Edits to an antibody Fv against glucokinase

The target was glucokinase from Gammaproteobacteria, with the sequence: MNNDNKRSAGGLGLVGDIGGTNARFALWRGQRLDSIEVLACADYPRPELAVRDYLARIGESVANIDSVCLAGAGPVGAADFRFTNNHWVINRAAFREELGLDHLLLVN

The starting Fv had these heavy (HC) and light (LC) chains, each numbered sequentially: VH: QVQLVQSGAEVKKPGASVKVSCKASGYTFTSHYIGWFRQAPGQGLEWIGDIYPKSGYTNYNEIFKGKATMTADTSTNTAYMELSSLRSEDTAVYYCSRSTPGGLFDYWGQGTLVTVSS VL: DIQMTQRPDSLSASVGDRVTMSCKSSQSYSYSYPNSDYITWYQQKPGQPPKLLIYWADKLQSGVPDRFSGSGSGTDFTFTISSLQPEDIATYYCQNYYLQRFTFGQGTKVEIK

In silico complex, binder last:
Amino acid sequence: MNNDNKRSAGGLGLVGDIGGTNARFALWRGQRLDSIEVLACADYPRPELAVRDYLARIGESVANIDSVCLAGAGPVGAADFRFTNNHWVINRAAFREELGLDHLLLVN
Amino acid sequence: QVQLVQSGAEVKKPGASVKVSCKASGYTFTSHYIGWFRQAPGQGLEWIGDIYPKSGYTNYNEIFKGKATMTADTSTNTAYMELSSLRSEDTAVYYCSRSTPGGLFDYWGQGTLVTVSS
Amino acid sequence: DIQMTQRPDSLSASVGDRVTMSCKSSQSYSYSYPNSDYITWYQQKPGQPPKLLIYWADKLQSGVPDRFSGSGSGTDFTFTISSLQPEDIATYYCQNYYLQRFTFGQGTKVEIK
């Protein structure tokens, strides 16, 4: 069992704008974005680790994140989202499994 | 140059607690995780957990939850790991290490021997 | 829990020999990233803390001699010393990251004949 409290109803949204060099993450709290952090994509082999690091930096538990929405350059499709402008690939099922998420939205 | 300097060896009786310190220098303490590991005599390495000092966010190996408590003091650039209810099986060298954002433990403390005996 | 199994437990070789050891994980992510597996190799000399040598399966850490290398993907990984030197007497550990846990193999001890 991790250190996080069990998930609460009405969790937070996490949004990310994934560029070639940087990923910008923020929390959506129903009214506004806050807790903006910019992370270098080159520091992480996978975007799941960048999200984990973002949450640790802002002191937020992954258990409190209800949904994730990431924007980036690449074809949207089935299991894998391959970014065209950096080295990251997202397998949707694995991403959700690693972070314990119910909802993941990938957009262009 | 990055340095992690740990507190000295400890001898404890079963049931006691021990608190190991890890003083960091040569980098921005709040910009990296501190991980804690143990290595029992003649055995391999075991991850205990890590802490991000700026936020105080912790991630524990499940088998150490309730046993280990990690904290960080950003005013002294020092991380701490406390073990409670010590048993003879807790005899080990305990290490702290700095983690990069991507989870790479690139600098290590010298280790702290904790001996638990009757 | 994930297990990391290293082979062999120990080996002896002569100076100049090519030394190879393996690390196998019991679990992998449900997909494969090219050259992005999260395997790290450490060297630990007697009485010293571990030293990071290889990260992301095949990337050489700064300041590490190029006689050390790593390879592999999925669940099967290899660490190689191309020409064993006397200072390479140590135990070598692989480490994986899976589902927010860091797990080490039991180590491979390298000795000089």

Nothing was measured experimentally; all structures and binding effects were computational predictions.

Predicted affinity after HC Y33→W and HC K54→R stood above that of the starting design. HC W33 kept the tyrosine's hydrogen bond to target D53 and its packing against A56, and its larger ring lay against R52 in place of D53. HC K54 had lacked a stable partner, whereas the arginine formed a salt bridge with target E37, although it also approached the positive charge of R57. Either edit could have supplied the gain, and both were carried forward as the baseline.

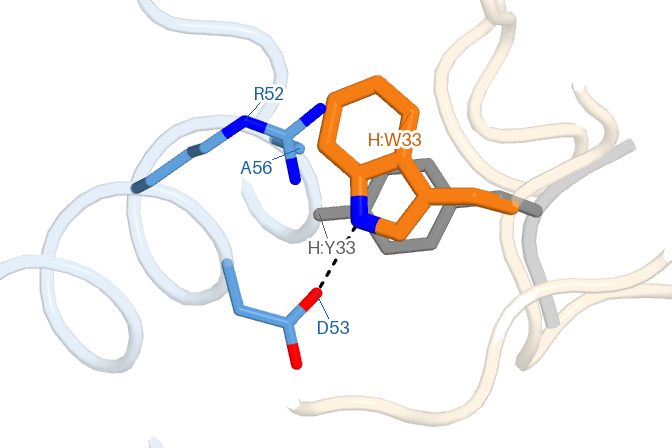
HC Y33→W is shown with the old side chain in gray, the new one in orange, and target R52, D53 and A56 in blue. The close-ups each come from a single predicted structure, whose polar contacts are dashed; a bond that most other predictions lack is treated as absent in the text.

With HC D50→G and LC S32→W included, the binder was expected to track the baseline closely. Glycine gave up the salt bridge from HC D50 to target R52, and HC W33 also lost its packing there. LC W32 lay against target N91, A94 and E97, where serine had made no lasting contact. The added surface may have offset the losses, and neither edit was kept.

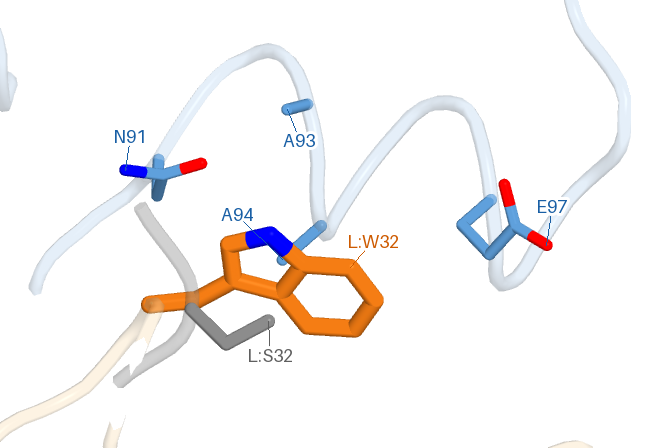
LC S32→W is shown with target N91, A93, A94 and E97.

Modelled binding by the LC Y29→K and LC Y31→R variant resembled that of the baseline. LC Y29 had packed against and hydrogen-bonded to target E97, which the lysine only grazed. The arginine lost the packing of LC Y31 against target N91 and A94. New contacts elsewhere, including a hydrogen bond from LC Y38 to target R46, may have compensated. The baseline was unchanged.

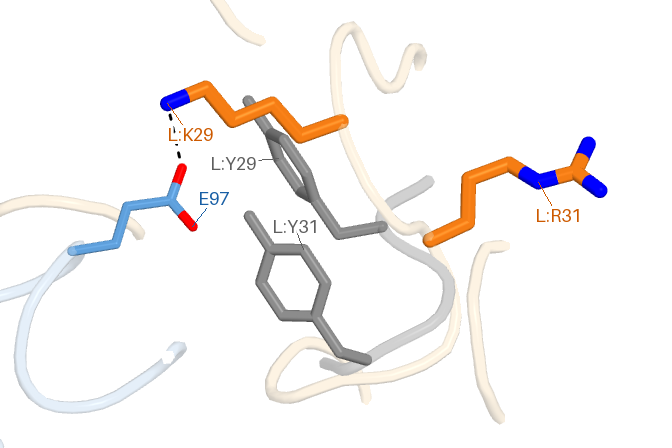
LC Y29→K and LC Y31→R are shown with target E97, with the old binder laid onto the new pose.

Computed affinity after LC D37→E and LC Y38→A stood level with that of the baseline, which was retained. Either acid at LC 37 sat at the margin of the target's P45–R46 loop. Alanine removed most of the packing of LC Y38 against target P45, R46 and L49, and the contacts did not explain why this was tolerated.

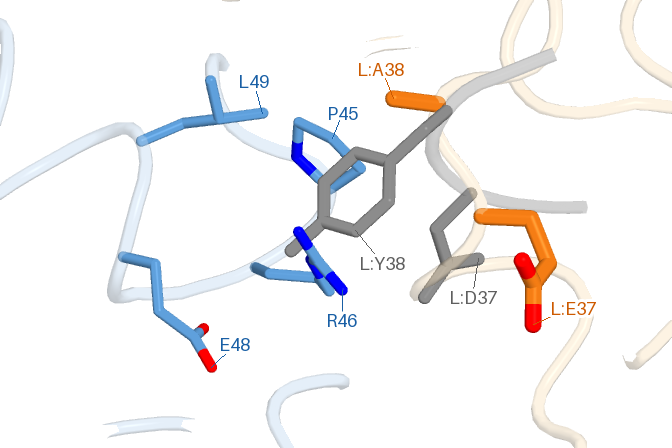
LC D37→E and LC Y38→A are shown with target P45, R46, E48 and L49.

As long as HC Y57→W and LC Y31→F were included, the binder was predicted to underperform the baseline. HC W57 still covered target A56, E60 and S61 and added G59, while LC F31 preserved the packing against target N91 and A94. No lost contact accounted for the decline, and the pair was dropped.

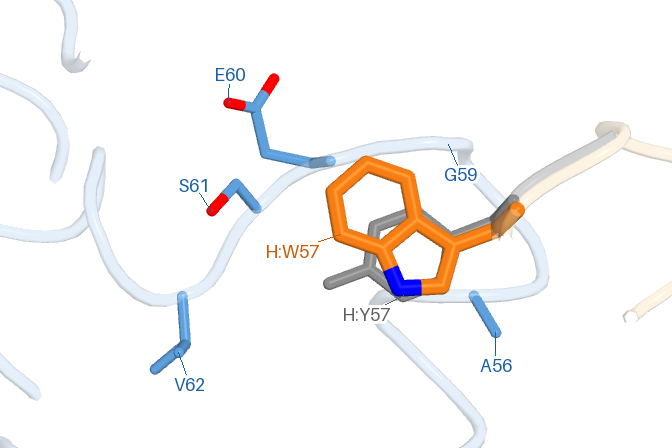
HC Y57→W is shown with target A56, G59, E60 and S61.

Predicted binding by the HC Y52→S and LC F102→P variant trailed that of the baseline by a wide margin, and the complex could not be placed reliably. HC Y52 had rested on target A56 and R57, a helical surface that serine was probably too small to cover. LC F102 had only brushed target R52, but proline there may have distorted CDR-L3. Neither edit was kept.

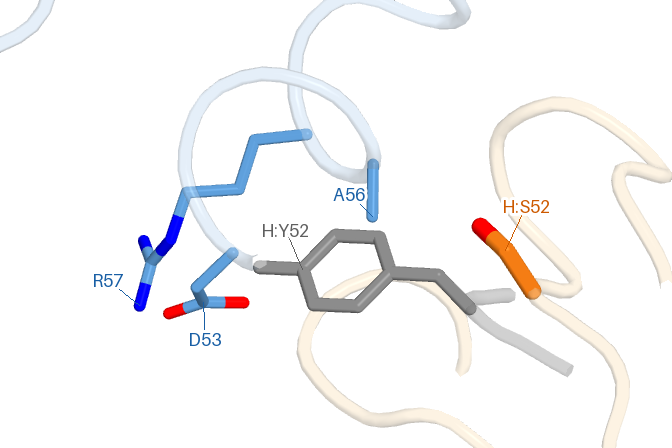
HC Y52→S is shown with target D53, A56 and R57.

Modelled affinity after HC R54→Y and LC Y29→A stood below that of the baseline. The neutral HC Y54 lost the salt bridge to target E37 and scarcely reached R57. LC A29 lost both the hydrogen bond and the packing with target E97. Releasing either acidic residue could have been costly, and the variant was set aside.

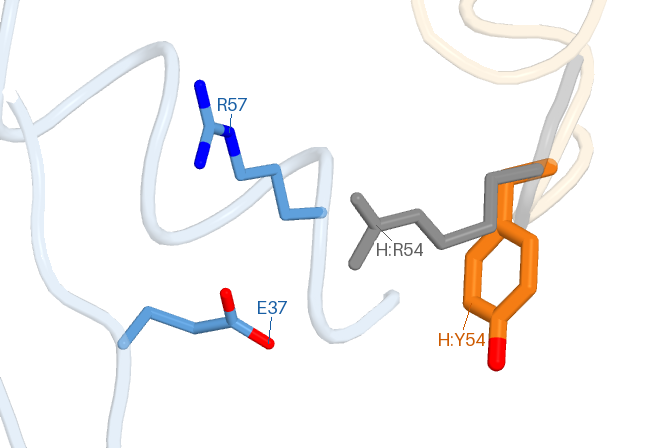
HC R54→Y is shown with target E37 and R57.

With HC N59→S and LC P34→L included, the binder was expected to outbind the baseline. The serine gave up only a marginal contact with target R52. LC P34 had made no stable contact, whereas leucine packed against target R46, whose long side chain offers some nonpolar surface. Hydrogen bonds also appeared from LC Y38 to target R46 and from LC Y98 to target E97, although LC Y33 and LC Y97 lost some packing. Removing the proline may have let CDR-L1 settle differently, but the two edits were not tested separately. Both joined the baseline.

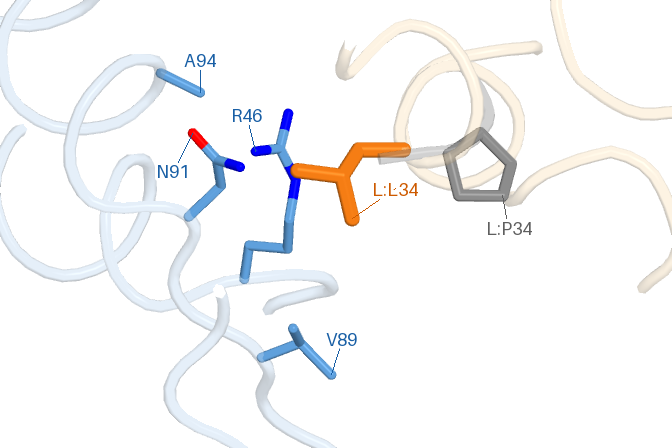
LC P34→L is shown with target R46, V89, N91 and A94.

Computed binding by the HC R54→W and LC Y31→D variant trailed that of the new baseline. HC R54 had bridged to target E37, packed against R57 and hydrogen-bonded to its backbone; tryptophan merely grazed R57. LC Y31 had covered target A93 and A94 and hydrogen-bonded to E97. Aspartate kept none of this, plausibly because it was short and shared the charge of E97. Both edits were discarded.

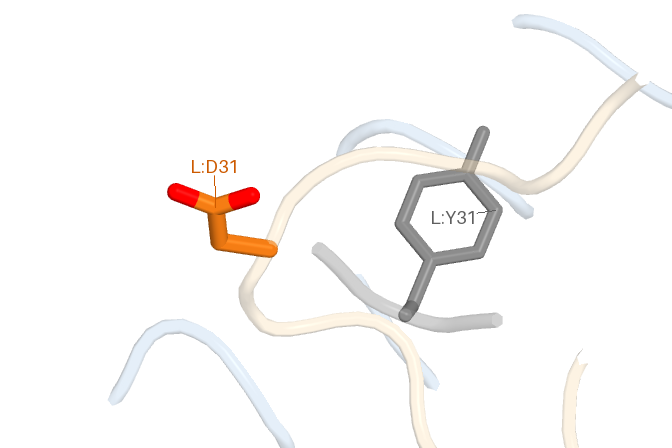
LC Y31→D is shown with the old binder laid onto the new pose and no target residue near enough to draw.

Predicted affinity after LC Y31→F and LC Y97→M stood far below that of the baseline. LC F31 still covered target A93 and A94 but had no hydroxyl for E97. LC M97 packed against target L49, as the tyrosine had. Elsewhere, both HC W33 and HC D50 lost their hold on target R52, suggesting a disturbance that spread beyond the edited sites. The pair was not adopted.

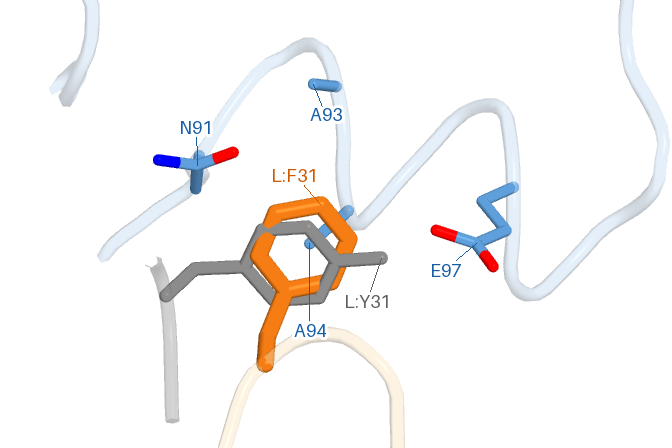
LC Y31→F is shown with target N91, A93, A94 and E97.

As long as LC Y31→H and LC L99→K were included, the binder was predicted to underperform the baseline. Histidine exchanged the contacts with target A93, A94 and E97 for a hydrogen bond to D80. LC K99 kept the packing against target E97 and added a salt bridge, but LC Y98 lost its hydrogen bond to the same residue. The new polar contacts apparently did not repay the losses, and the baseline was retained.

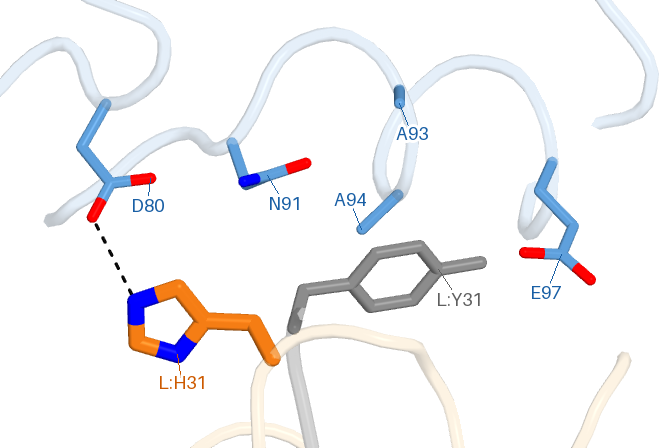
LC Y31→H is shown with target D80, A93, A94 and E97.

Modelled binding by the HC G103→A and LC Q100→E variant fell far behind that of the baseline. The alanine added only a faint contact with target L49. LC Q100 had hydrogen-bonded to the backbone of target E98; glutamate, lacking the amide donor, instead formed a salt bridge with R52. HC D50 and HC W33 both lost contact with that arginine, so the new acid may have drawn it away from them. Neither edit was kept.

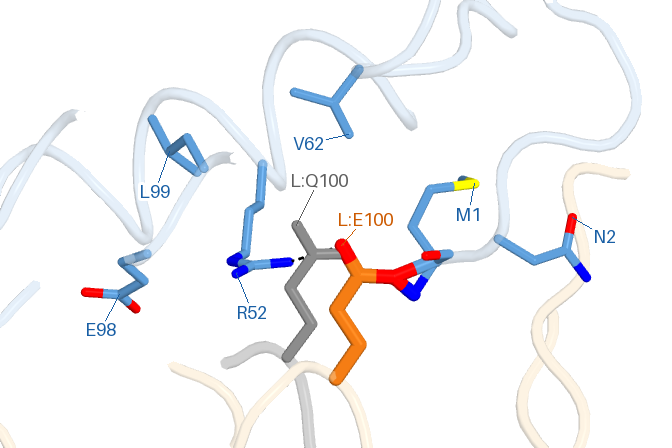
LC Q100→E is shown with target residues including R52, E98 and L99.

Computed affinity after HC Y52→T and LC Y38→L stood below that of the baseline. HC T52 reached target A56 but no longer R57. In this baseline LC Y38 packed against target P45, R46, L49 and E98 and hydrogen-bonded to R46 and E98, whereas leucine retained only the packing against R46 and L49. Both smaller side chains seemed to fill their sites less well, and they were dropped.

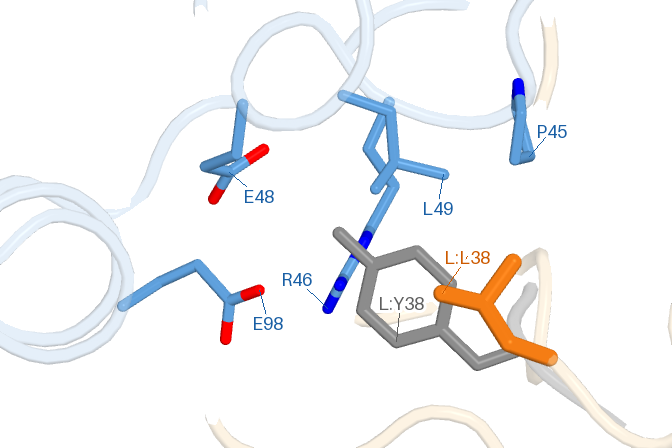
LC Y38→L is shown with target P45, R46, L49 and E98.

With HC Y52→E and HC P101→K included, the binder was expected to underperform the baseline severely, and no dependable bound structure emerged. Glutamate replaced the ring that had covered target A56 and R57. Lysine replaced a compact proline that had fitted against target D43 and Y44. Lost packing or a reshaped CDR-H3 could have been responsible, and the variant was discarded.

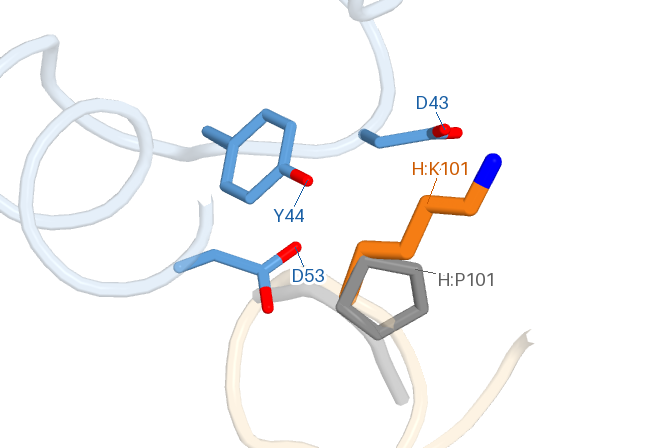
HC P101→K is shown with target D43, Y44 and D53.

Predicted binding by the LC Y38→F and LC F102→L variant trailed far behind that of the baseline. LC F38 stayed against target R46 and L49 but lost the tyrosine's hydrogen bonds and its packing with P45 and E98. LC L102 lost a slight contact with target R52. Because LC Y38→L had shed the same contacts in a variant with a smaller decline, LC F102 may have had a structural role. The baseline was unchanged.

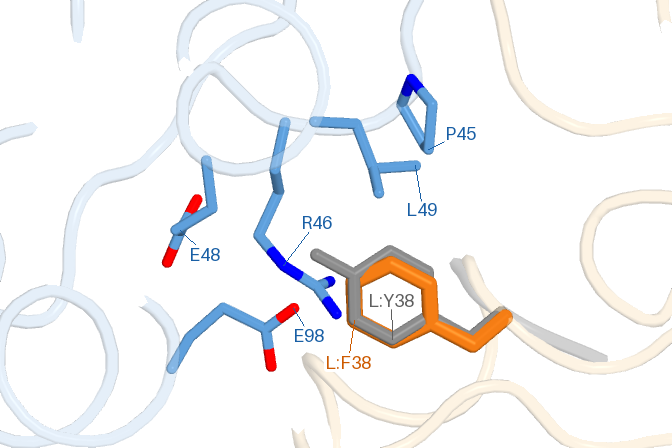
LC Y38→F is shown with target P45, R46, L49 and E98.

Modelled affinity after HC W33→D and LC L99→K stood far below that of the baseline, with no reliable placement of the binder. Aspartate removed the ring that had lain against target R52 and A56 and would have put a negative charge near D53. LC L99 had packed against target E97. Lysine there had earlier been compatible with a bound structure, making the HC edit the likelier cause. Neither was kept.

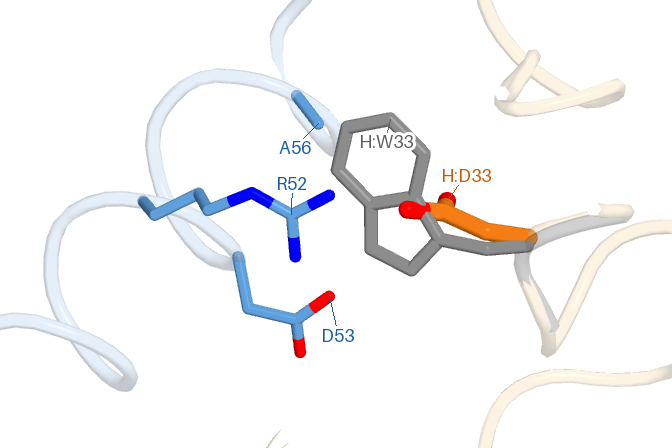
HC W33→D is shown with target R52, D53 and A56, with the variant laid onto the earlier design's pose.

As long as HC P101→L and LC F102→V were included, the binder was predicted to fall far short of the baseline. Leucine preserved the proline's packing against target D43 and Y44, while valine lost the light contact with R52. HC W33 and HC D50 again let go of target R52, consistent with LC F102 supporting that site indirectly, though a change in CDR-H3 could also have contributed. The pair was dropped.

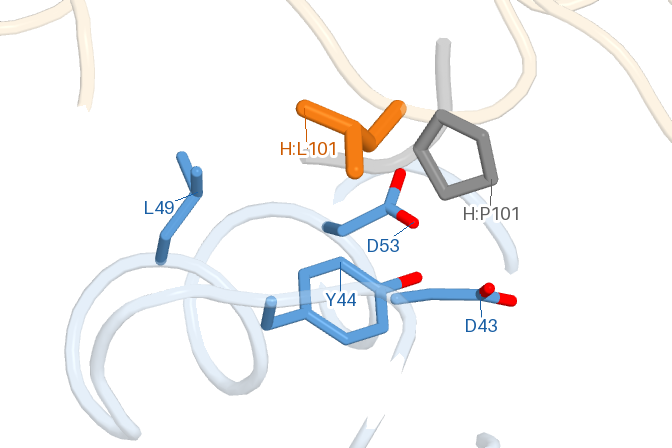
HC P101→L is shown with target D43, Y44, L49 and D53.

Computed binding by the HC P101→R and LC Y38→L variant trailed that of the baseline. HC R101 packed against target D43 without forming a salt bridge and lost Y44. LC L38 kept only target L49, and neighboring LC D37 lost its salt bridge to target R46. A looser hold on this target loop was a plausible cause, and the edits were not adopted.

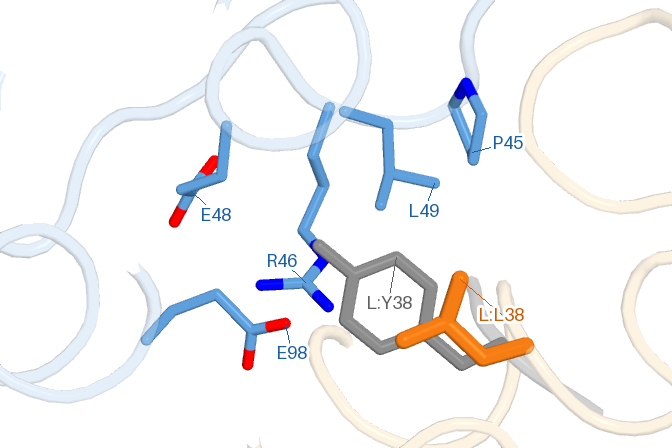
LC Y38→L is shown beside target P45, R46, E48, L49 and E98.

The best design carried HC Y33→W, HC K54→R, HC N59→S and LC P34→L. It was predicted to bind far better than the starting Fv, and its interface was modelled with confidence. Its sequence was: VH: QVQLVQSGAEVKKPGASVKVSCKASGYTFTSHWIGWFRQAPGQGLEWIGDIYPRSGYTSYNEIFKGKATMTADTSTNTAYMELSSLRSEDTAVYYCSRSTPGGLFDYWGQGTLVTVSS VL: DIQMTQRPDSLSASVGDRVTMSCKSSQSYSYSYLNSDYITWYQQKPGQPPKLLIYWADKLQSGVPDRFSGSGSGTDFTFTISSLQPEDIATYYCQNYYLQRFTFGQGTKVEIK

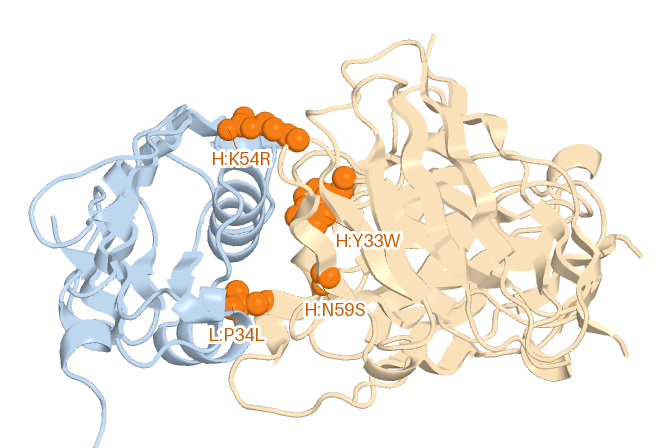
The final complex is shown with the target in pale blue, the binder in pale orange, and side chains that differ from the start as orange spheres.

Overall, the predictions favored aromatic side chains against the target helix from R52 to R57, with HC W33 also bonding to target D53 and HC Y52 and HC Y57 covering target A56. They favored arginine at HC 54 for target E37 and a compact proline at HC 101 against target D43 and Y44. On the light chain they favored leucine at LC 34 against target R46, glutamine at LC 100 for the backbone of target E98, and tyrosines that both packed and hydrogen-bonded: LC Y31 at target A93, A94 and E97, and LC Y38 at target R46 and E98. Variants lacking either tyrosine had sometimes held level on the earlier baseline, so their value probably depended on context.

The predictions disfavored small or acidic replacements for HC W33 and HC Y52, and every variant that replaced LC F102, despite its slight direct contact. Separating target R52 from HC W33 and HC D50 usually accompanied a large predicted loss, the exception being the variant that also added LC W32. Because all edits were made in pairs, these preferences for individual positions remained inferences.